# Redesigning a minibinder for a DUF7674 protein, one side chain at a time

The target is a DUF7674 domain-containing protein from a Gammaproteobacteria bacterium, possibly just one domain of it. The binding site spans helices and nearby loops, where acidic side chains lie among aromatic ones.

Target sequence: MTLLELYNTCRKRFPELVHKVDEEHKRLWGSVGEEFAYSWFETLAHTLNHEMNHGVDPVELAGLFEYLEETYLTGDEEVKNCIDVGFTESLFWQVPPTKAARYWLLLPNTLKDLYIDFHDTKPA

The starting minibinder, 63 residues long: RNKKIKRLLKLLSEYMPPEELKKLEEFLEEETKDMSDEDFLEYYMAVKSIIMKFVAKIKKAKQ

Structure prediction before any mutation:
Amino acid sequence: MTLLELYNTCRKRFPELVHKVDEEHKRLWGSVGEEFAYSWFETLAHTLNHEMNHGVDPVELAGLFEYLEETYLTGDEEVKNCIDVGFTESLFWQVPPTKAARYWLLLPNTLKDLYIDFHDTKPA
Amino acid sequence: RNKKIKRLLKLLSEYMPPEELKKLEEFLEEETKDMSDEDFLEYYMAVKSIIMKFVAKIKKAKQ
Repeated sequence: MTLLELYNTCRKRFPELVHKVDEEHKRLWGSVGEEFAYSWFETLAHTLNHEMNHGVDPVELAGLFEYLEETYLTGDEEVKNCIDVGFTESLFWQVPPTKAARYWLLLPNTLKDLYIDFHDTKPA
Repeated sequence: RNKKIKRLLKLLSEYMPPEELKKLEEFLEEETKDMSDEDFLEYYMAVKSIIMKFVAKIKKAKQ
């Protein structure tokens, strides 16, 4: 799976979320495009962190987390690196441990491993 | 920390010669050697953002 394929399928599967992330990315970075892959995935993580801080039902994020795991496992090295470096490093940033815990329970093992490998600990 | 500094350098590896990457690595190691773990993580995230902007500008210029 390439970055282009990821962007196309992501838009079809999570249109409301992608719209939010695109708008925030445009606000911060001026535009969207494949040259912004890392910052887009970072912006995705910040968007989810914001929703966690506002008490979104963890079940609403589960489909996205499963999608990102599948994408990491089947993606090329650029996709894997975007999910690892862009998304996973920033996930749970400024989310209190008491709020993070219930989302961590739903995080797939592949993404948990990436997080722990970078942060050396769980967010909760 | 050396592992995390190397992750930052990997983002630049297509755009910088190895000698320049090595100089940057040594600079980042010296800049961060006395930081707390919390300060290092904040620094890491700030540098990553700067690198992402740099890479995006290079890629846009090639379009």

The binder meets the site with its first and third helices. Each candidate makes one change to the parent, the best design so far, and is compared with it. All structures and outcomes here are computed predictions, and none has been measured in the lab.

## 1. Met52Leu

What does Met52Leu do to the binder's affinity? Nothing meaningful: predicted affinity holds steady. Met52, in the third helix, rests against the target's Tyr38 and Ser39. Leucine keeps only Tyr38, which suggests that a shorter hydrophobic side chain can serve here. With no gain, methionine stays.

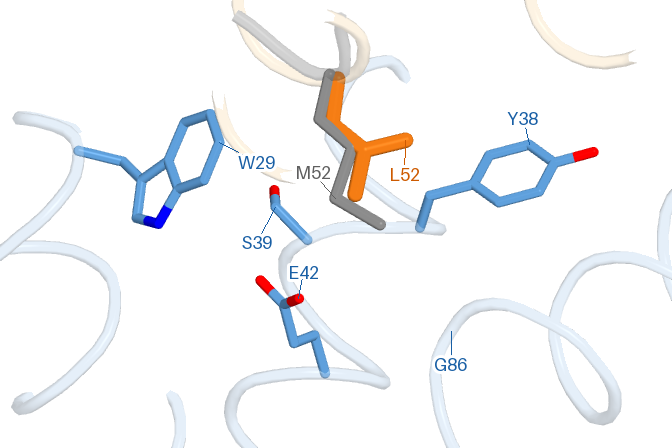
Met52Leu, with the old side chain in gray, the new one in orange, and target residues Trp29, Tyr38, Ser39, Glu42 and Gly86 in blue. Each close-up shows one of several predicted models, with close polar atoms joined by dashes; the discussion ignores those that don't recur across predictions.

## 2. Tyr44Asp

Does Tyr44Asp undermine what the parent does well? Yes, predicted binding is far worse. Tyr44, also in the third helix, hydrogen-bonds to the target's Glu89 and lies against both it and Phe118. The variant cannot be placed reliably on the target, but aspartate removes the ring and would plausibly repel that glutamate.

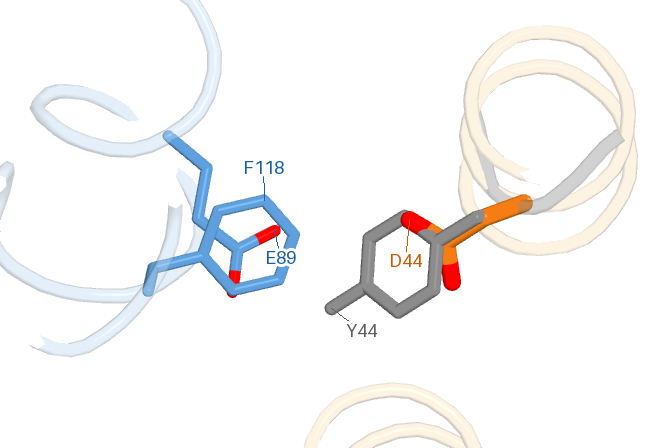
Tyr44Asp, laid onto the parent's pose, beside target Glu89 and Phe118.

## 3. Lys4Trp

Is Lys4Trp bad news for binding? Yes, modelled binding weakens. Lys4, in the first helix, touches the target's Phe118, hydrogen-bonds to its backbone and forms a salt bridge with Asp120. Tryptophan keeps the first two interactions but loses the third. The missing charge may be the cost, although the binder's Lys3 takes over that salt bridge.

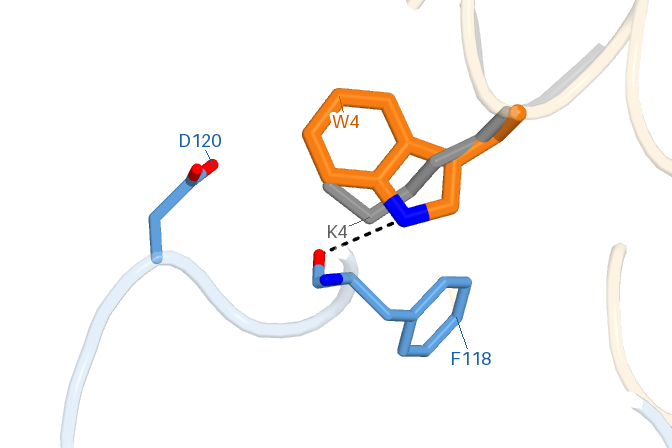
Lys4Trp with target Phe118 and Asp120.

## 4. Ala56Gly

How is the effect of Ala56Gly best characterised? As favourable: predicted binding improves, and this candidate becomes the parent. Ala56, in the third helix, sits against the target's Phe36, whereas glycine only grazes that ring and Glu35.

The gains lie elsewhere. The binder's Ser49 and Met52 pick up contacts with target Glu42, which loses its salt bridge to binder Lys48, and the binder's Lys53 hydrogen-bonds to the backbone of target Trp29. Glycine usually destabilises a helix, but dropping the methyl group may let this one settle more snugly.

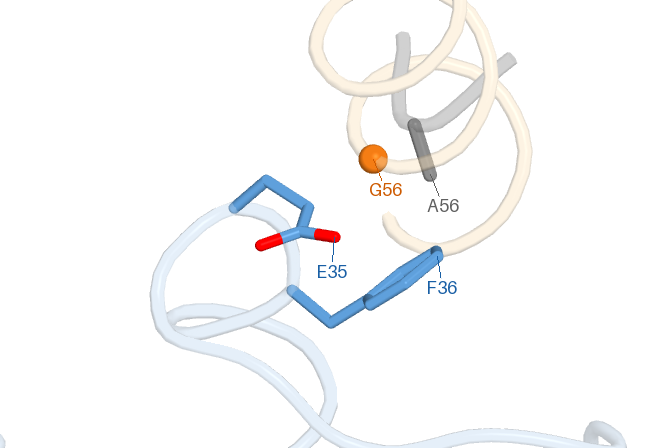
Ala56Gly beside target Glu35 and Phe36.

## 5. Leu11Met

What consequence does Leu11Met have for binding? It is predicted to become weaker. From the first helix, Leu11 nestles against the target's Tyr38 and Val85, while methionine merely brushes the valine. Both side chains are hydrophobic, so leucine's branched shape is probably what suits this patch.

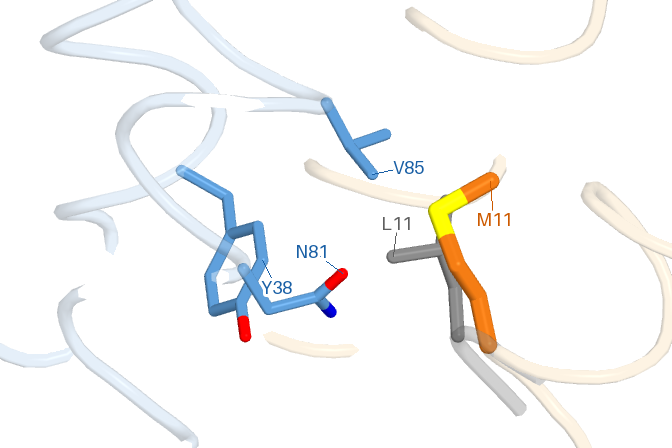
Leu11Met with target Tyr38, Asn81 and Val85.

## 6. Lys4Tyr

Would Lys4Tyr count as an affinity-maturing change? No, it sharply erodes predicted affinity. Tyrosine still touches the target's Phe118 but gives up the hydrogen bond to its backbone. The binder's Arg7 also loses its salt bridge to target Asp84, and binder Leu11 and Leu41 each shed a contact. New interactions, mostly from binder Lys3, apparently cannot compensate.

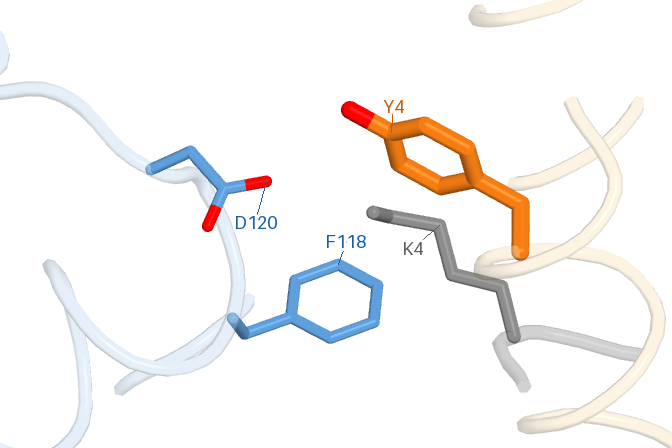
Lys4Tyr next to target Phe118 and Asp120.

## 7. Lys4Phe

What does Lys4Phe do to affinity? It lowers the computed affinity greatly. Like tyrosine, phenylalanine meets the target's Phe118 without bonding to its backbone, and the binder's Leu11 and Leu41 again lose target Tyr38 and Phe118, respectively. All three aromatics fare worse than lysine, suggesting that this spot prefers a slender, positively charged hydrogen-bond donor.

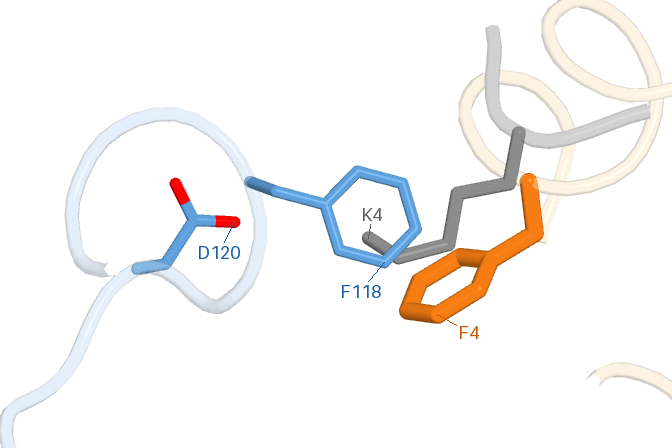
Lys4Phe alongside target Phe118 and Asp120.

## 8. Lys59Met

Does Lys59Met undermine the parent's hold on the target? Yes, severely, according to the prediction. Near the end of the third helix, Lys59 lies along the target's Glu35. Methionine makes only glancing contact with target Leu3 and Glu78. A positive charge seems to suit this acidic neighbourhood, and a new salt bridge from binder Lys60 to target Glu35 does not rescue the candidate.

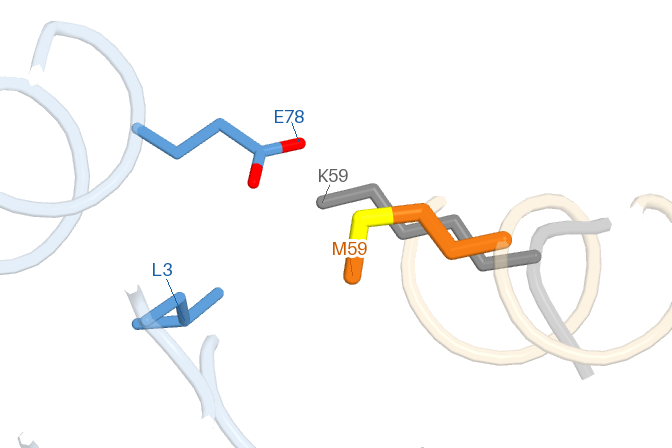
Lys59Met with target Leu3 and Glu78, the old binder laid onto the new pose.

## 9. Tyr44Met

Is Tyr44Met bad news for the binder? Yes, it is expected to bind far less well. Methionine finds no consistent contact, so this position loses its hydrogen bond to target Glu89 and its packing against Glu89 and Phe118. Since methionine is neutral, charge repulsion is unlikely to be the whole story behind the earlier aspartate result.

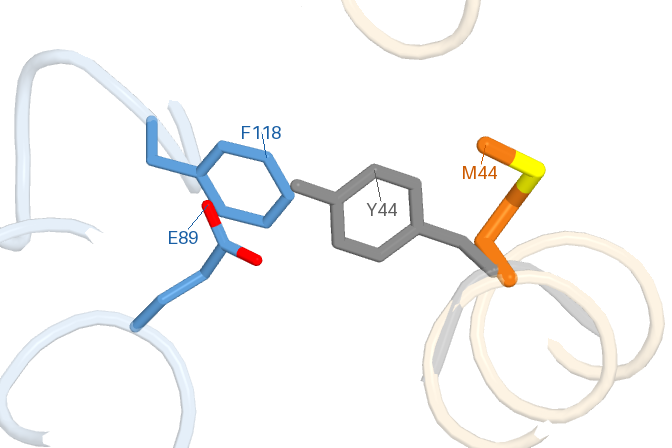
Tyr44Met with target Glu89 and Phe118.

## 10. Met52Phe

How should we describe the effect of Met52Phe? As neutral: modelled binding is about the same, and the parent stays. The ring keeps methionine's contacts with the target's Tyr38, Ser39 and Glu42 and adds Val85 and Gly86. Meanwhile, the binder's Lys53 loses its hydrogen bond to target Trp29 and its contact with Phe36, which may cancel the gain.

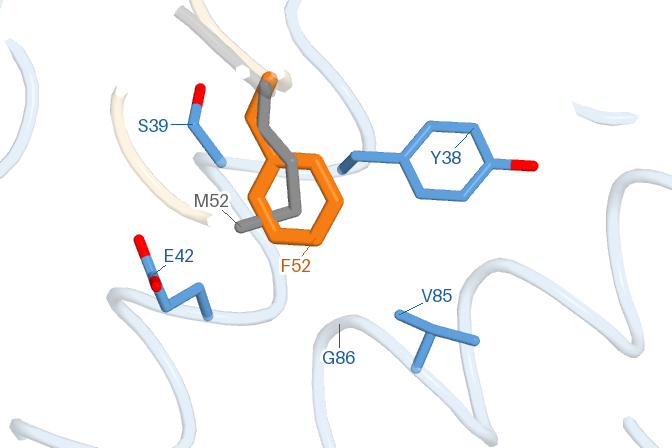
Met52Phe among target Tyr38, Ser39, Glu42, Val85 and Gly86.

## 11. Arg7Gln

What follows for binding from Arg7Gln? It becomes much weaker in the prediction. Arg7, in the first helix, forms salt bridges with the target's Asp84 and Glu89 and leans on Phe118. Glutamine manages only a hydrogen bond to Glu89. Shorter and uncharged, it seems a poor substitute for a broad guanidinium group that can engage both acids.

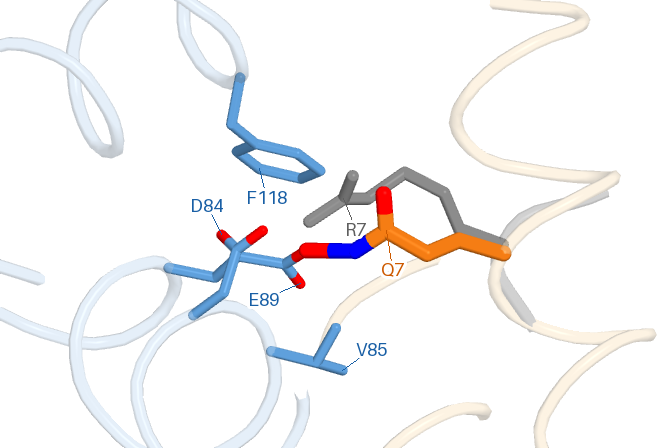
Arg7Gln with target Asp84, Val85, Glu89 and Phe118.

## 12. Met52Leu with Gly56

Would Met52Leu mature affinity now that the parent carries Gly56? No, predicted affinity stays flat. Leucine this time matches methionine's contacts with the target's Tyr38, Ser39 and Glu42, while binder Leu11 loses touch with Tyr38. The two side chains look nearly interchangeable, and the change is not kept.

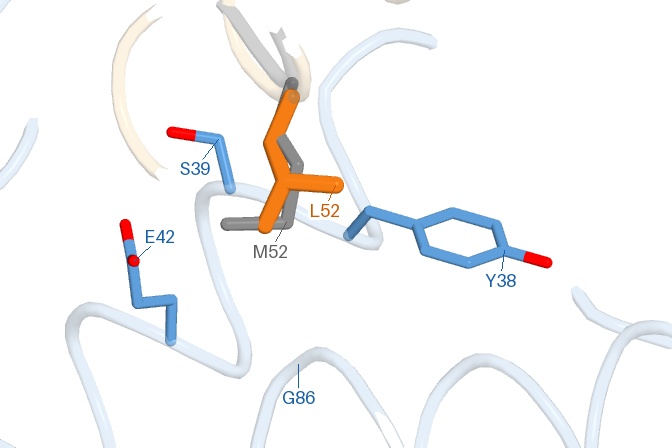
Met52Leu beside target Tyr38, Ser39, Glu42 and Gly86.

## 13. Tyr44Arg

What does Tyr44Arg do to affinity for the target? It lowers the predicted affinity. Arginine turns the hydrogen bond with target Glu89 into a salt bridge and still reaches Phe118, so the contacts do not explain the decline. One possibility is that a rigid ring fits better than another flexible cation near the binder's Arg7 and Lys48.

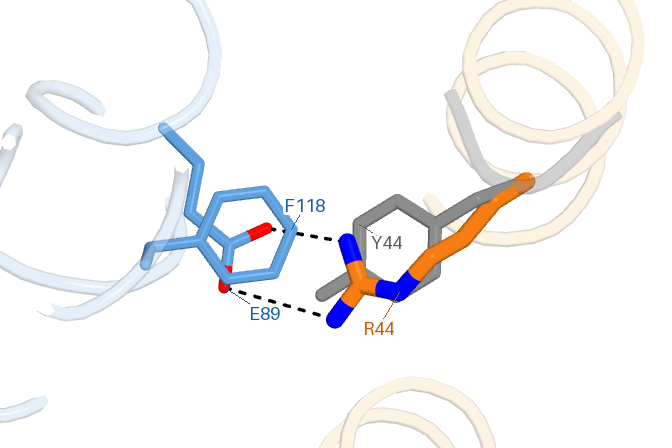
Tyr44Arg next to target Glu89 and Phe118.

## 14. Ser49Arg

Does Ser49Arg undercut what the parent already achieves? Yes, computed binding is worse. Ser49, in the third helix, touches the target's Trp29 and hydrogen-bonds to its Glu42. Arginine keeps the former and makes a salt bridge with the latter. However, binder Lys53 loses its hydrogen bond to target Trp29 and its contact with Phe36, perhaps because the longer side chain crowds it.

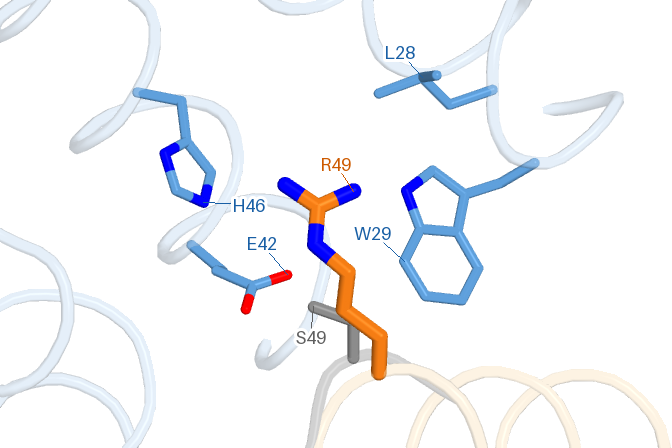
Ser49Arg with target Leu28, Trp29, Glu42 and His46.

## 15. Lys57Leu

Is Lys57Leu bad news for binding? No, it is good news: predicted binding improves, and Leu57 joins Gly56 in the parent. Both lysine and leucine at this third-helix position lie against the target's Phe36, but a fully nonpolar side chain is probably the better partner for that ring. A new hydrogen bond from binder Lys53 to target Ser31 may help too.

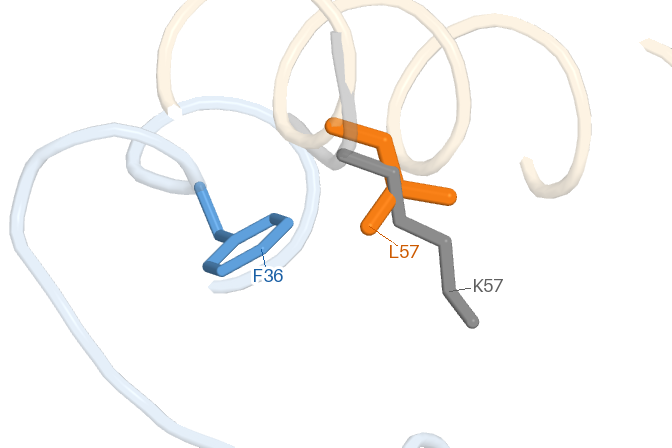
Lys57Leu beside target Phe36.

## 16. Met52Leu with Gly56 and Leu57

How would we characterise Met52Leu in this new parent? As neutral: predicted binding is essentially unaltered, so methionine remains. Leucine again preserves the contacts with target Tyr38, Ser39 and Glu42, and binder Leu11 again loses Tyr38. The same result in three backgrounds suggests a tolerant position.

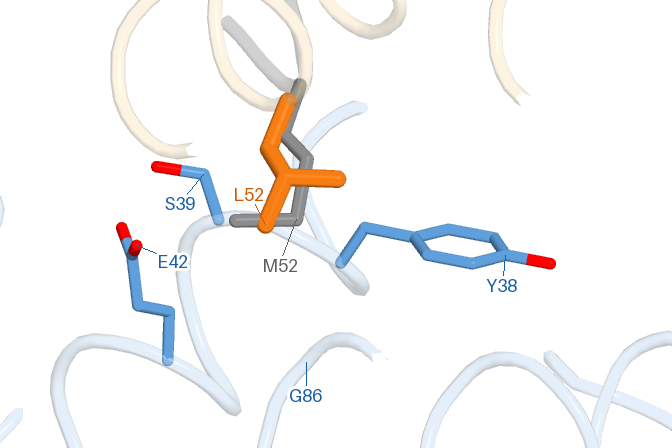
Met52Leu with target Tyr38, Ser39, Glu42 and Gly86.

## 17. Lys48Glu

What consequence does Lys48Glu have? Modelled binding becomes far weaker. From the middle of the third helix, Lys48 forms a salt bridge with the target's Glu89, rests on Val85, and hydrogen-bonds to Ser90 and the Val85 backbone. The variant yields no trustworthy bound structure. Glutamate cannot donate those hydrogen bonds and would likely be repelled by the target's acid.

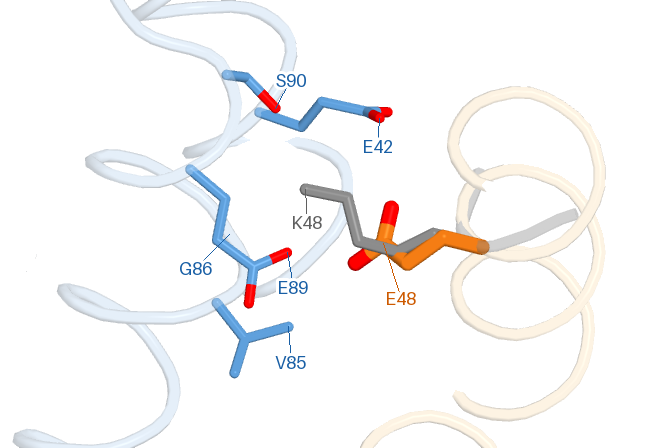
Lys48Glu, laid onto the parent's pose, with target Glu42, Val85, Gly86, Glu89 and Ser90.

## 18. Lys53Phe

Would Lys53Phe be considered an affinity-maturing change? Yes, predicted affinity rises, and the change is kept. Lys53, in the third helix, lies against the target's Trp29 and Phe36 and hydrogen-bonds to Ser31 and the Trp29 backbone. Phenylalanine gives up those bonds, keeps both ring contacts and adds target His25, so this aromatic cluster appears to prefer an aromatic partner. Farther along, binder Gln63 gains contacts with target Glu35 as binder Lys60 lets go of it.

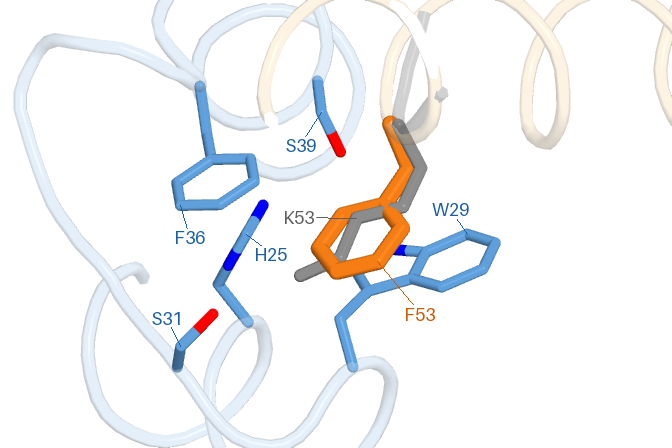
Lys53Phe among target His25, Trp29, Ser31, Phe36 and Ser39.

## The resulting design

The best design is Lys53Phe/Ala56Gly/Lys57Leu. It is predicted to bind far better than the start, and its interface is modelled with confidence.

Final sequence: RNKKIKRLLKLLSEYMPPEELKKLEEFLEEETKDMSDEDFLEYYMAVKSIIMFFVGLIKKAKQ

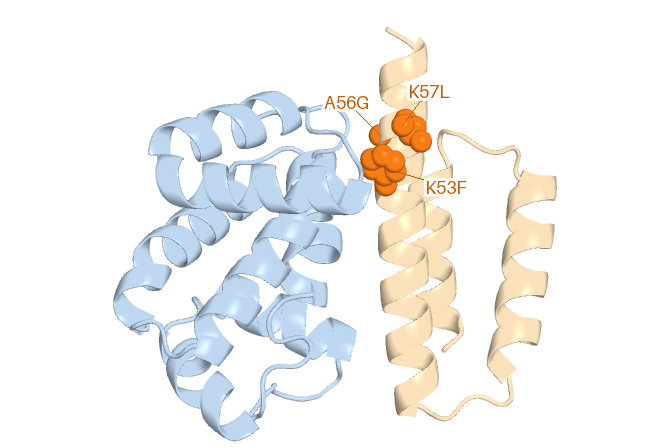
The whole final complex, with the target in pale blue, the binder in pale orange and the side chains that differ from the start as orange spheres.

## What this target wants from a binder

At the heart of the site, the predictions favor positive charges and hydrogen-bond donors around the target's Glu89. The binder supplies them with Arg7, Lys48 and Tyr44, whose ring also meets target Phe118. In support, they favor binder Lys4 at the backbone of target Phe118, a branched Leu11 against target Tyr38 and Val85, and binder Lys59 near target Glu35 and Glu78.

Around the target's His25, Trp29 and Phe36, the predictions favor nonpolar partners: phenylalanine at binder position 53 and leucine at 57, with tiny glycine at 56. Position 52 accepts methionine, leucine or phenylalanine about equally, while position 49 does better with a small serine than with arginine.

The predictions argue against acids at binder positions 44 and 48, aromatics at 4, glutamine at 7, and methionine at 11, 44 or 59. They also caution against judging a change by a new salt bridge alone, since arginine gains one at both 44 and 49 and still weakens modelled binding.